# Nanobody mutations against a Pseudoalteromonas carrier domain

The target is a carrier domain-containing protein from *Pseudoalteromonas luteoviolacea*.

Target sequence: MINKEQVTDIVYNAICAYLDVERAELSDTSQLEDEWQLDSTEMVCVAVDMEKELGFKLRGLKFSELETISDVINEVLRIADLHEAQERAAEVV

Starting nanobody, numbered sequentially along the chain: QVQLQESGGGLVQPGGSLRLSCAASGSMSPPHVMGWYRQPPGKQREWVATILPDGYTYYADSVKGRFAISRDNAKNTVYLQMNDLKPEDTAVYYCNALKRRPRSWGQGTQVTVSS

Backbone model:
Amino acid sequence: MINKEQVTDIVYNAICAYLDVERAELSDTSQLEDEWQLDSTEMVCVAVDMEKELGFKLRGLKFSELETISDVINEVLRIADLHEAQERAAEVV
Amino acid sequence: QVQLQESGGGLVQPGGSLRLSCAASGSMSPPHVMGWYRQPPGKQREWVATILPDGYTYYADSVKGRFAISRDNAKNTVYLQMNDLKPEDTAVYYCNALKRRPRSWGQGTQVTVSS
């Protein structure tokens, strides 16, 4: 369904739009809180914007585990895999 | 032009409860992501809880199970119910309605938990 390249673009676009910066100013190792001062409420705002492109909700985020942009990408991929598995389970019924 | 007013703070004994309010003046259409924060004496402001427009919530680990954030969109008001209060919960509490950067903060409301 959705792949890492698509998730990466969605994550970068949402963060860039919230911070009003160019993608070249960010990298997979960019520190969300320590470098960019994004707190958990701000990350919720970013997540809401990502949901519009993803087509599913991002709930139950563990912000203590999301230190870098790479962490966000991996967590979104994990949720996307769970969403796809839930869709397949519903279709088998 | 959204302005926020925190209220409901006070002095309480350990184990006690308080309910904080955050009233927004002006228009909040569409409803915003709202957050509660606190600044303990001599420390940096820290995140406490978040509520989405649809009512979904997030909590800092230190308050999970003791604090409950809620909202009343008809009144443009967000609440923080604080139960089982501890001395380490002593802080000035702030709310924030997240639109965009830069953020604007209210005056806050003092919560003091004293044995």

All structures and binding outcomes here are computational predictions, and none has been measured.

## CDR2 and the target's R59–G60 loop

The first mutant, Y56G, is predicted to diminish binding relative to the starting design. In CDR2, Y56 lies against target R59 and hydrogen-bonds to the backbone of target G60, and glycine does neither. Binder Y58 also loses hold of G60, and binder T50 leaves target V44, so in this background the tyrosine seems to steady its neighbours.

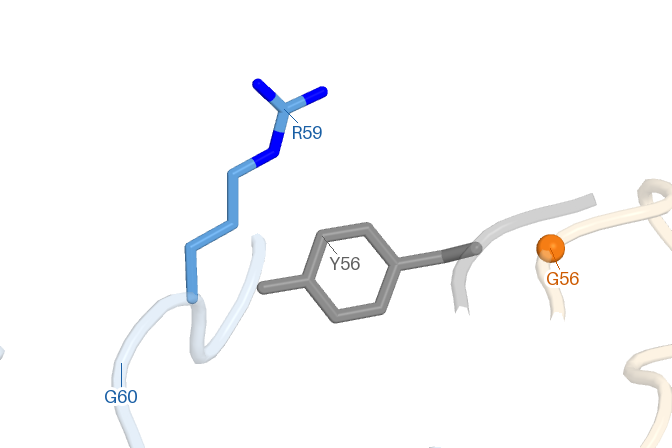
Y56G beside target R59 and G60, with the old side chain in gray, the new residue in orange and the target's residues in blue. Here and below, any dashes link polar atoms that lie close in one sampled model; a bond that most other predictions lack is treated as absent in the text.

Combining D54W with Y56L is predicted to diminish binding sharply. Tryptophan cannot replace the salt bridge from binder D54 to target R59, and leucine lacks the hydroxyl of Y56. The complex can no longer be modelled with confidence, and either mutation could be responsible.

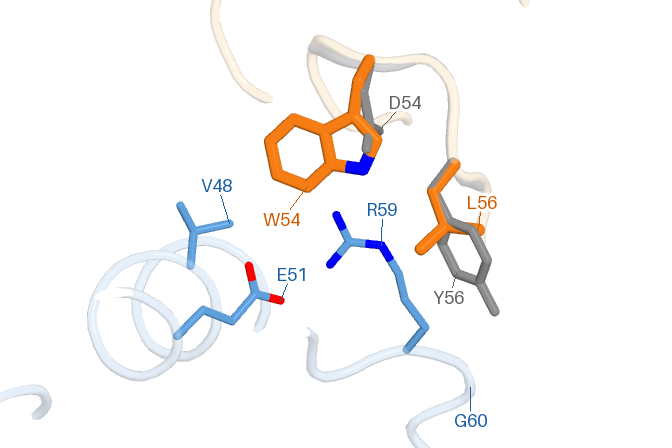
D54W and Y56L overlaid on the earlier pose, with target V48, E51, R59 and G60.

For Y56F with Y58V, the prediction is also greatly diminished binding. Binder Y58 normally rests against target V44, G60 and F63 and hydrogen-bonds to the G60 backbone. This mutant strips the hydroxyl from both tyrosines and the ring from position 58, leaving no reliable placement on the target.

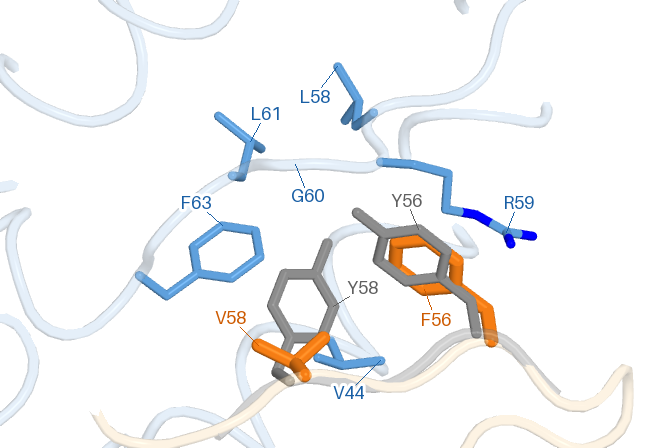
Y56F and Y58V near target V44, R59, G60 and F63.

On its own, Y58M is predicted to diminish binding. Methionine is hydrophobic enough for target V44 and F63, but it offers neither a flat ring nor a comparable hydrogen-bonding group. The pose becomes uncertain, suggesting that hydrophobicity alone is insufficient here.

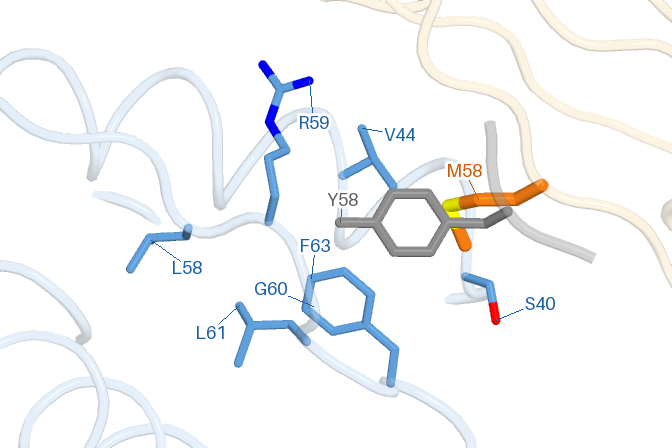
Y58M with target V44, G60, F63 and nearby residues.

## CDR3 and target E42

A large drop follows with R101L, which is predicted to diminish binding severely. Binder R101 leans on target Y18 and L19, hydrogen-bonds to the backbone of target W36 and Q37, and forms a salt bridge with target E42. Leucine could imitate only the nonpolar part of that job, which probably explains why no convincing complex emerges.

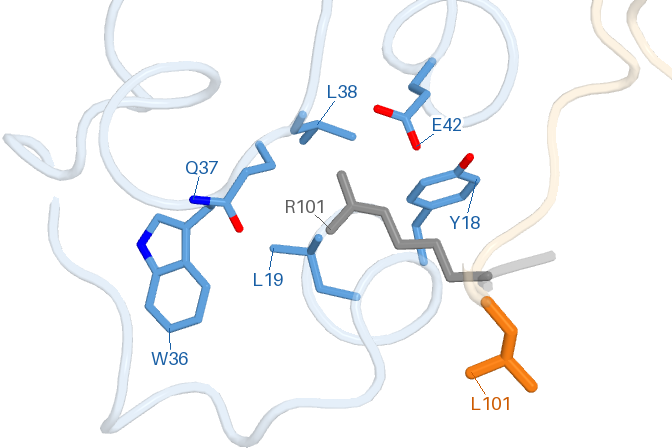
R101L among target Y18, L19, W36, Q37 and E42.

## The V44 helix and the adjoining loop

Together, V33K and D54R are predicted to diminish binding substantially. V33, in CDR1, sits against target V44 and C45, an unwelcoming spot for a charge. Arginine at binder position 54 would meanwhile turn attraction to target R59 into repulsion. Both are plausible liabilities, but the unreliable model cannot separate them.

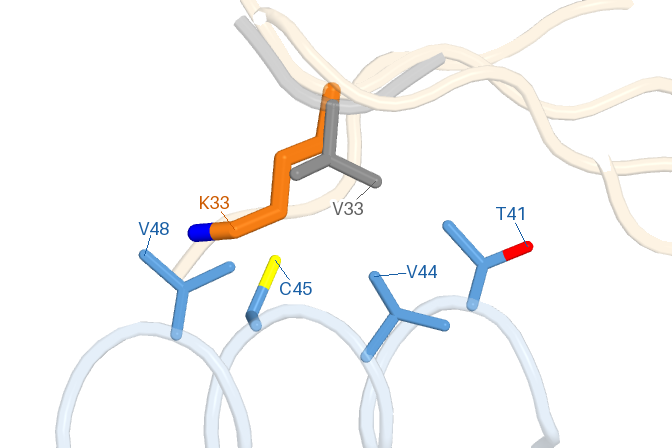
V33K overlaid on the earlier pose, beside target T41, V44, C45 and V48.

Y58H is predicted to diminish binding by a wide margin. Histidine keeps an aromatic ring, but it is shorter and more polar than tyrosine. It may be unable to cover target V44 and F63 while also reaching G60, and the nanobody has no well-defined position.

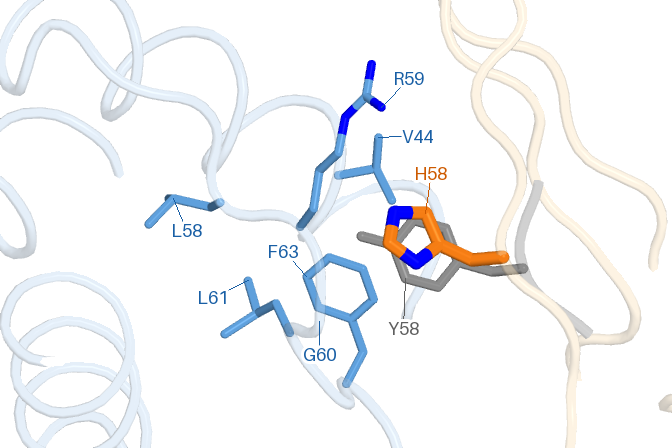
Y58H facing target V44, G60 and F63.

With Y56D, the mutation is again predicted to diminish binding. Aspartate might look like a good partner for target R59, but no trustworthy pose supports that pairing. The added charge apparently does not make up for the tyrosine's contacts with R59 and G60 in this background.

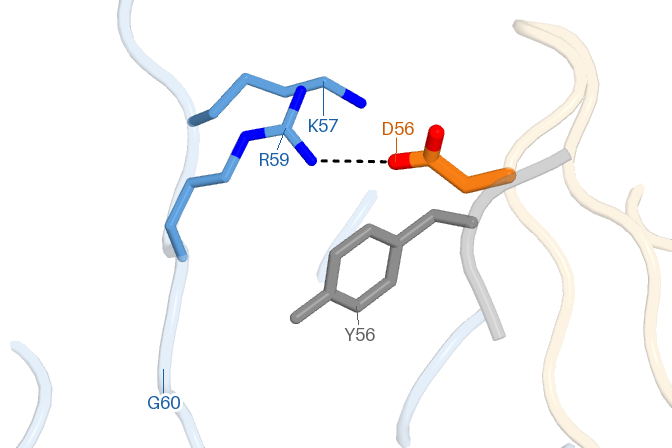
Y56D near target K57, R59 and G60.

## Loop positions around the contact surface

The pair H32F and T57G is predicted to boost binding. Neither binder position touches the target consistently, before or after, so the contacts do not explain the gain. An effect on the shape or flexibility of CDR1 or CDR2 is possible. This mutant replaces the starting design as the running best, and both mutations carry forward.

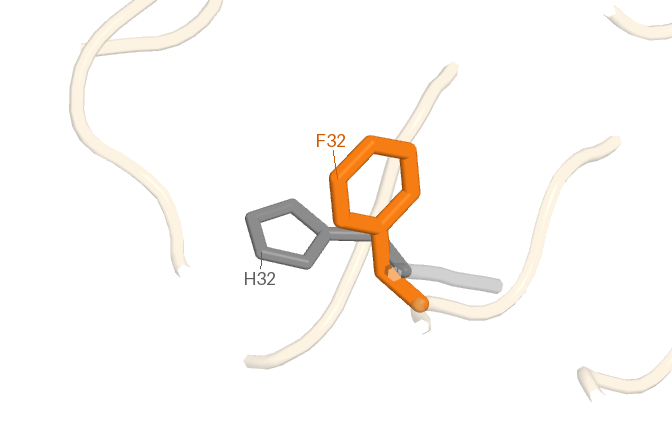
H32F, with no target residue close enough to be drawn.

Adding M28I, Y56G and P102R is predicted to boost binding further. Binder positions 28 and 102 make no lasting contact in either form, and G56 gives up the tyrosine's hold on target R59 and G60. Binder V33 also leaves target V44 and C45, and framework Y37 no longer rests against target D39. Binder D61 even comes close to the like-charged target E65.

None of that accounts for an improvement. Since Y56G was unfavourable in the starting design, its effect either depends on the surrounding sequence, which now includes G57, or is outweighed by the other mutations. All three carry forward in the new running best.

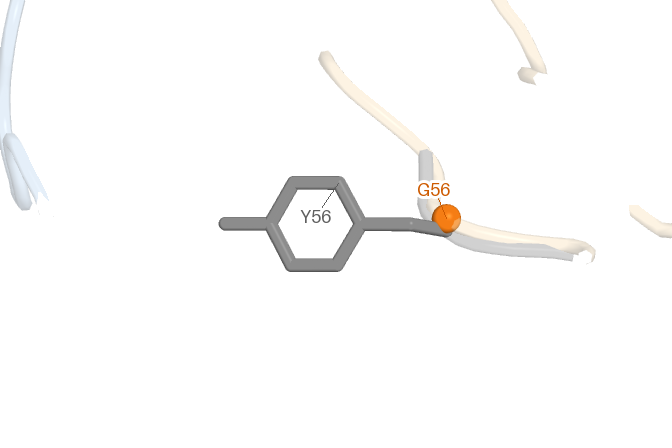
Y56G with the previous binder overlaid on the new pose, and no target residue near enough to be drawn.

## The helical face from T41 to E51 and its flanks

Against this running best, Y58H with N96Y and R101T is predicted to diminish binding greatly. Binder Y58 now covers target V44 and F63, while R101 engages target Y18, the W36 backbone and E42. Both side chains are shortened, and binder N96, which only grazes target T41, becomes much bulkier. The pose is unresolved, with no single mutation to blame, although Y58H was already costly alone.

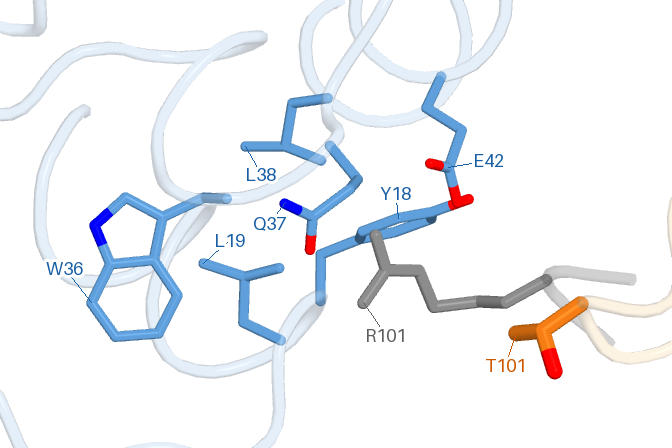
R101T overlaid on the earlier pose, with target Y18, L19, W36 and E42.

The combination of T50L, Y58W and R103H is likewise predicted to diminish binding heavily. Leucine cannot make binder T50's hydrogen bond to target T41, and tryptophan needs more room than tyrosine beside target V44 and F63. Histidine, shorter and mostly neutral, is a poor substitute for binder R103 in salt bridges with target D39 and E42. Without a dependable model, these remain competing explanations.

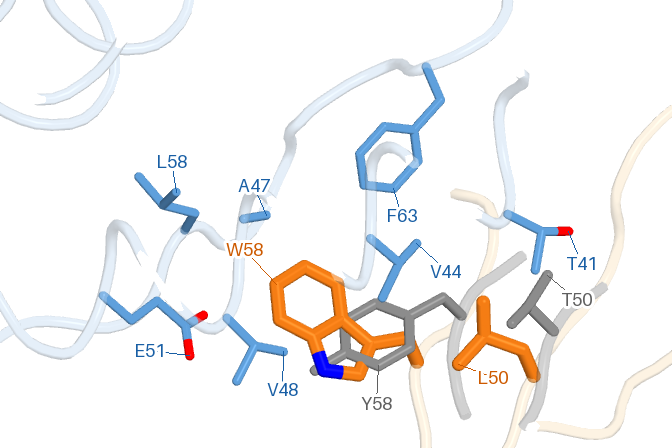
T50L and Y58W near target T41, V44, V48, E51 and F63.

L52Y alone is predicted to diminish binding markedly. Binder L52 only brushes target V44 and V48, which might suggest a gap to fill. Yet the tyrosine mutant finds no convincing fit, so there is probably little room for a large ring between CDR2 and the helix.

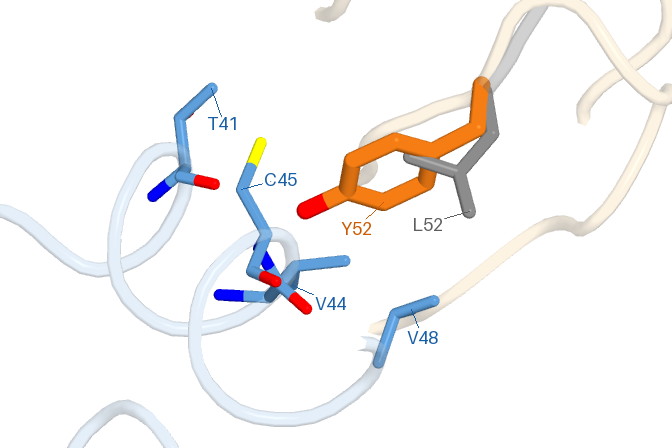
L52Y overlaid on the earlier pose, beside target T41, V44, C45 and V48.

When Y58S, L98I and R101I come together, they are predicted to diminish binding steeply. Serine removes the ring covering target V44 and F63, and isoleucine at 101 cannot pair with target E42. Binder L98, which rests on target T41 and E42, changes only in branching. The placement is doubtful, and this mutant says little about L98I itself.

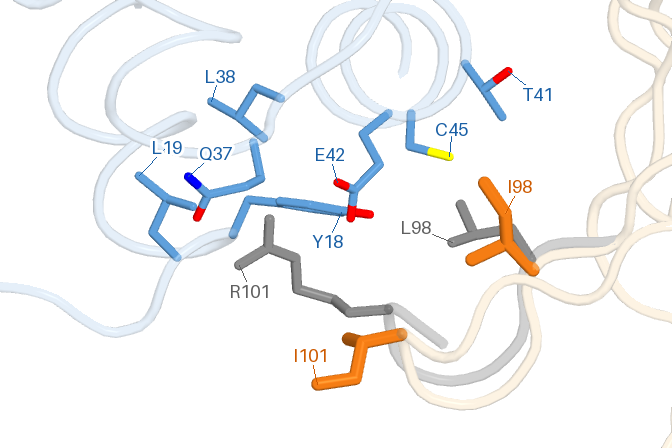
L98I and R101I overlaid on the earlier pose, with target Y18, L19, T41, E42 and C45.

The single mutation T50H is predicted to diminish binding considerably. Binder T50 fits against target V44 and hydrogen-bonds to target T41. Histidine can form hydrogen bonds too, but the model loses its defined pose, so the ring is probably too large for this site.

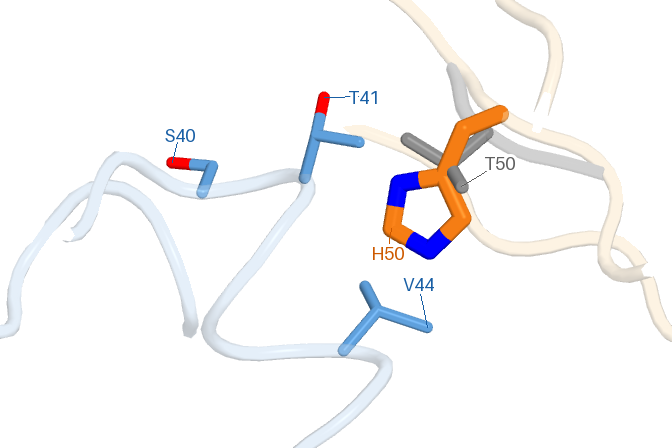
T50H overlaid on the earlier pose, next to target S40, T41 and V44.

L52V is predicted to boost binding. Like leucine, valine makes only glancing contact with target V44 and V48, and the gains appear elsewhere. Binder V33 returns to target C45, while binder Y58 adds contact with target V48 and a hydrogen bond to target E51. Read alongside L52Y, this suggests that a smaller side chain lets its neighbours settle against the helix. L52V is kept in the new running best.

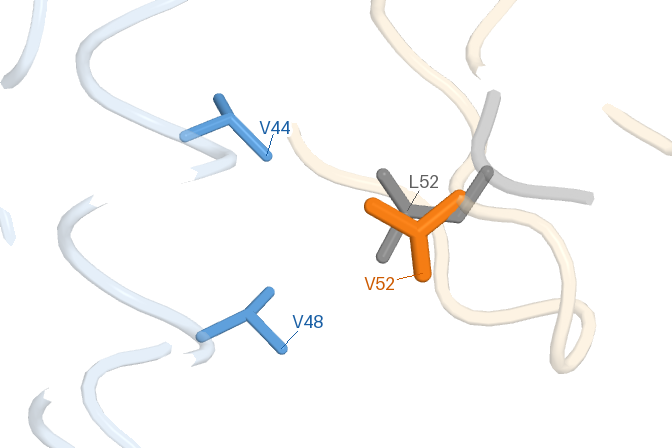
L52V beside target V44 and V48.

Pairing Y58R with L98F is predicted to diminish binding strongly. Binder Y58 had engaged target V44, V48, E51 and F63, with L98 against target T41 and E42. The mutant docks differently: R58 hydrogen-bonds to the backbone of target A24 and L26 and lies along E25 to S27, while F98 meets target L19, V21 and W36. These new contacts apparently do not compensate for leaving the original site, and the shift cannot be assigned to either mutation.

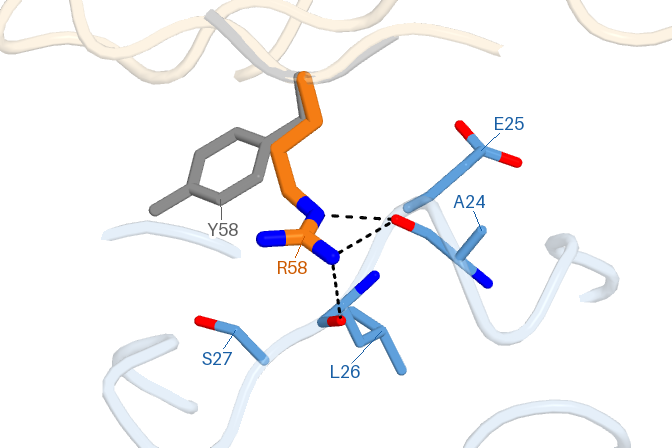
Y58R with the previous binder overlaid on the new pose, near target A24, E25, L26 and S27.

## What this target wants from a binder

The best design overall carries M28I, H32F, L52V, Y56G, T57G and P102R. It has a confidently modelled interface and is predicted to bind far better than the starting nanobody.

Final sequence: QVQLQESGGGLVQPGGSLRLSCAASGSISPPFVMGWYRQPPGKQREWVATIVPDGGGYYADSVKGRFAISRDNAKNTVYLQMNDLKPEDTAVYYCNALKRRRRSWGQGTQVTVSS

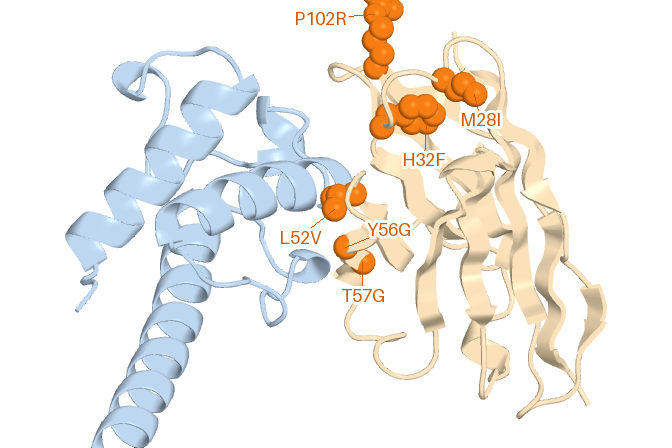
The final complex, with the target in pale blue, the binder in pale orange and side chains that differ from the start as orange spheres.

The predictions favor close-fitting, largely nonpolar cover for target V44, C45, V48 and F63, supplied by binder V33, W47, T50 and Y58. Tyrosine suits position 58, where its ring covers the patch and its hydroxyl can reach target E51. Every mutant that replaces it fares worse. Compact side chains are favored nearby, with threonine at 50 and valine at 52.

At the target's acidic D39 and E42, the models favor long, positive side chains. Binder R101 pairs with E42, R103 pairs with both, and the two arginines also hydrogen-bond to the target backbone at W36 and Q37. The evidence is firmest for R101, which was mutated alone. Binder Y37 adds hydrogen bonds to target D39 and T41, and L98 rests against T41 and E42.

The predictions argue against rings at binder positions 50 and 52, replacing Y58, and removing the CDR3 charge at 101. Contact with the target's R59–G60 loop helps the starting design but is dispensable in the final one. The favored designs keep the central contact residues and adjust the positions around them, where even mutations that never touch the target can boost predicted binding.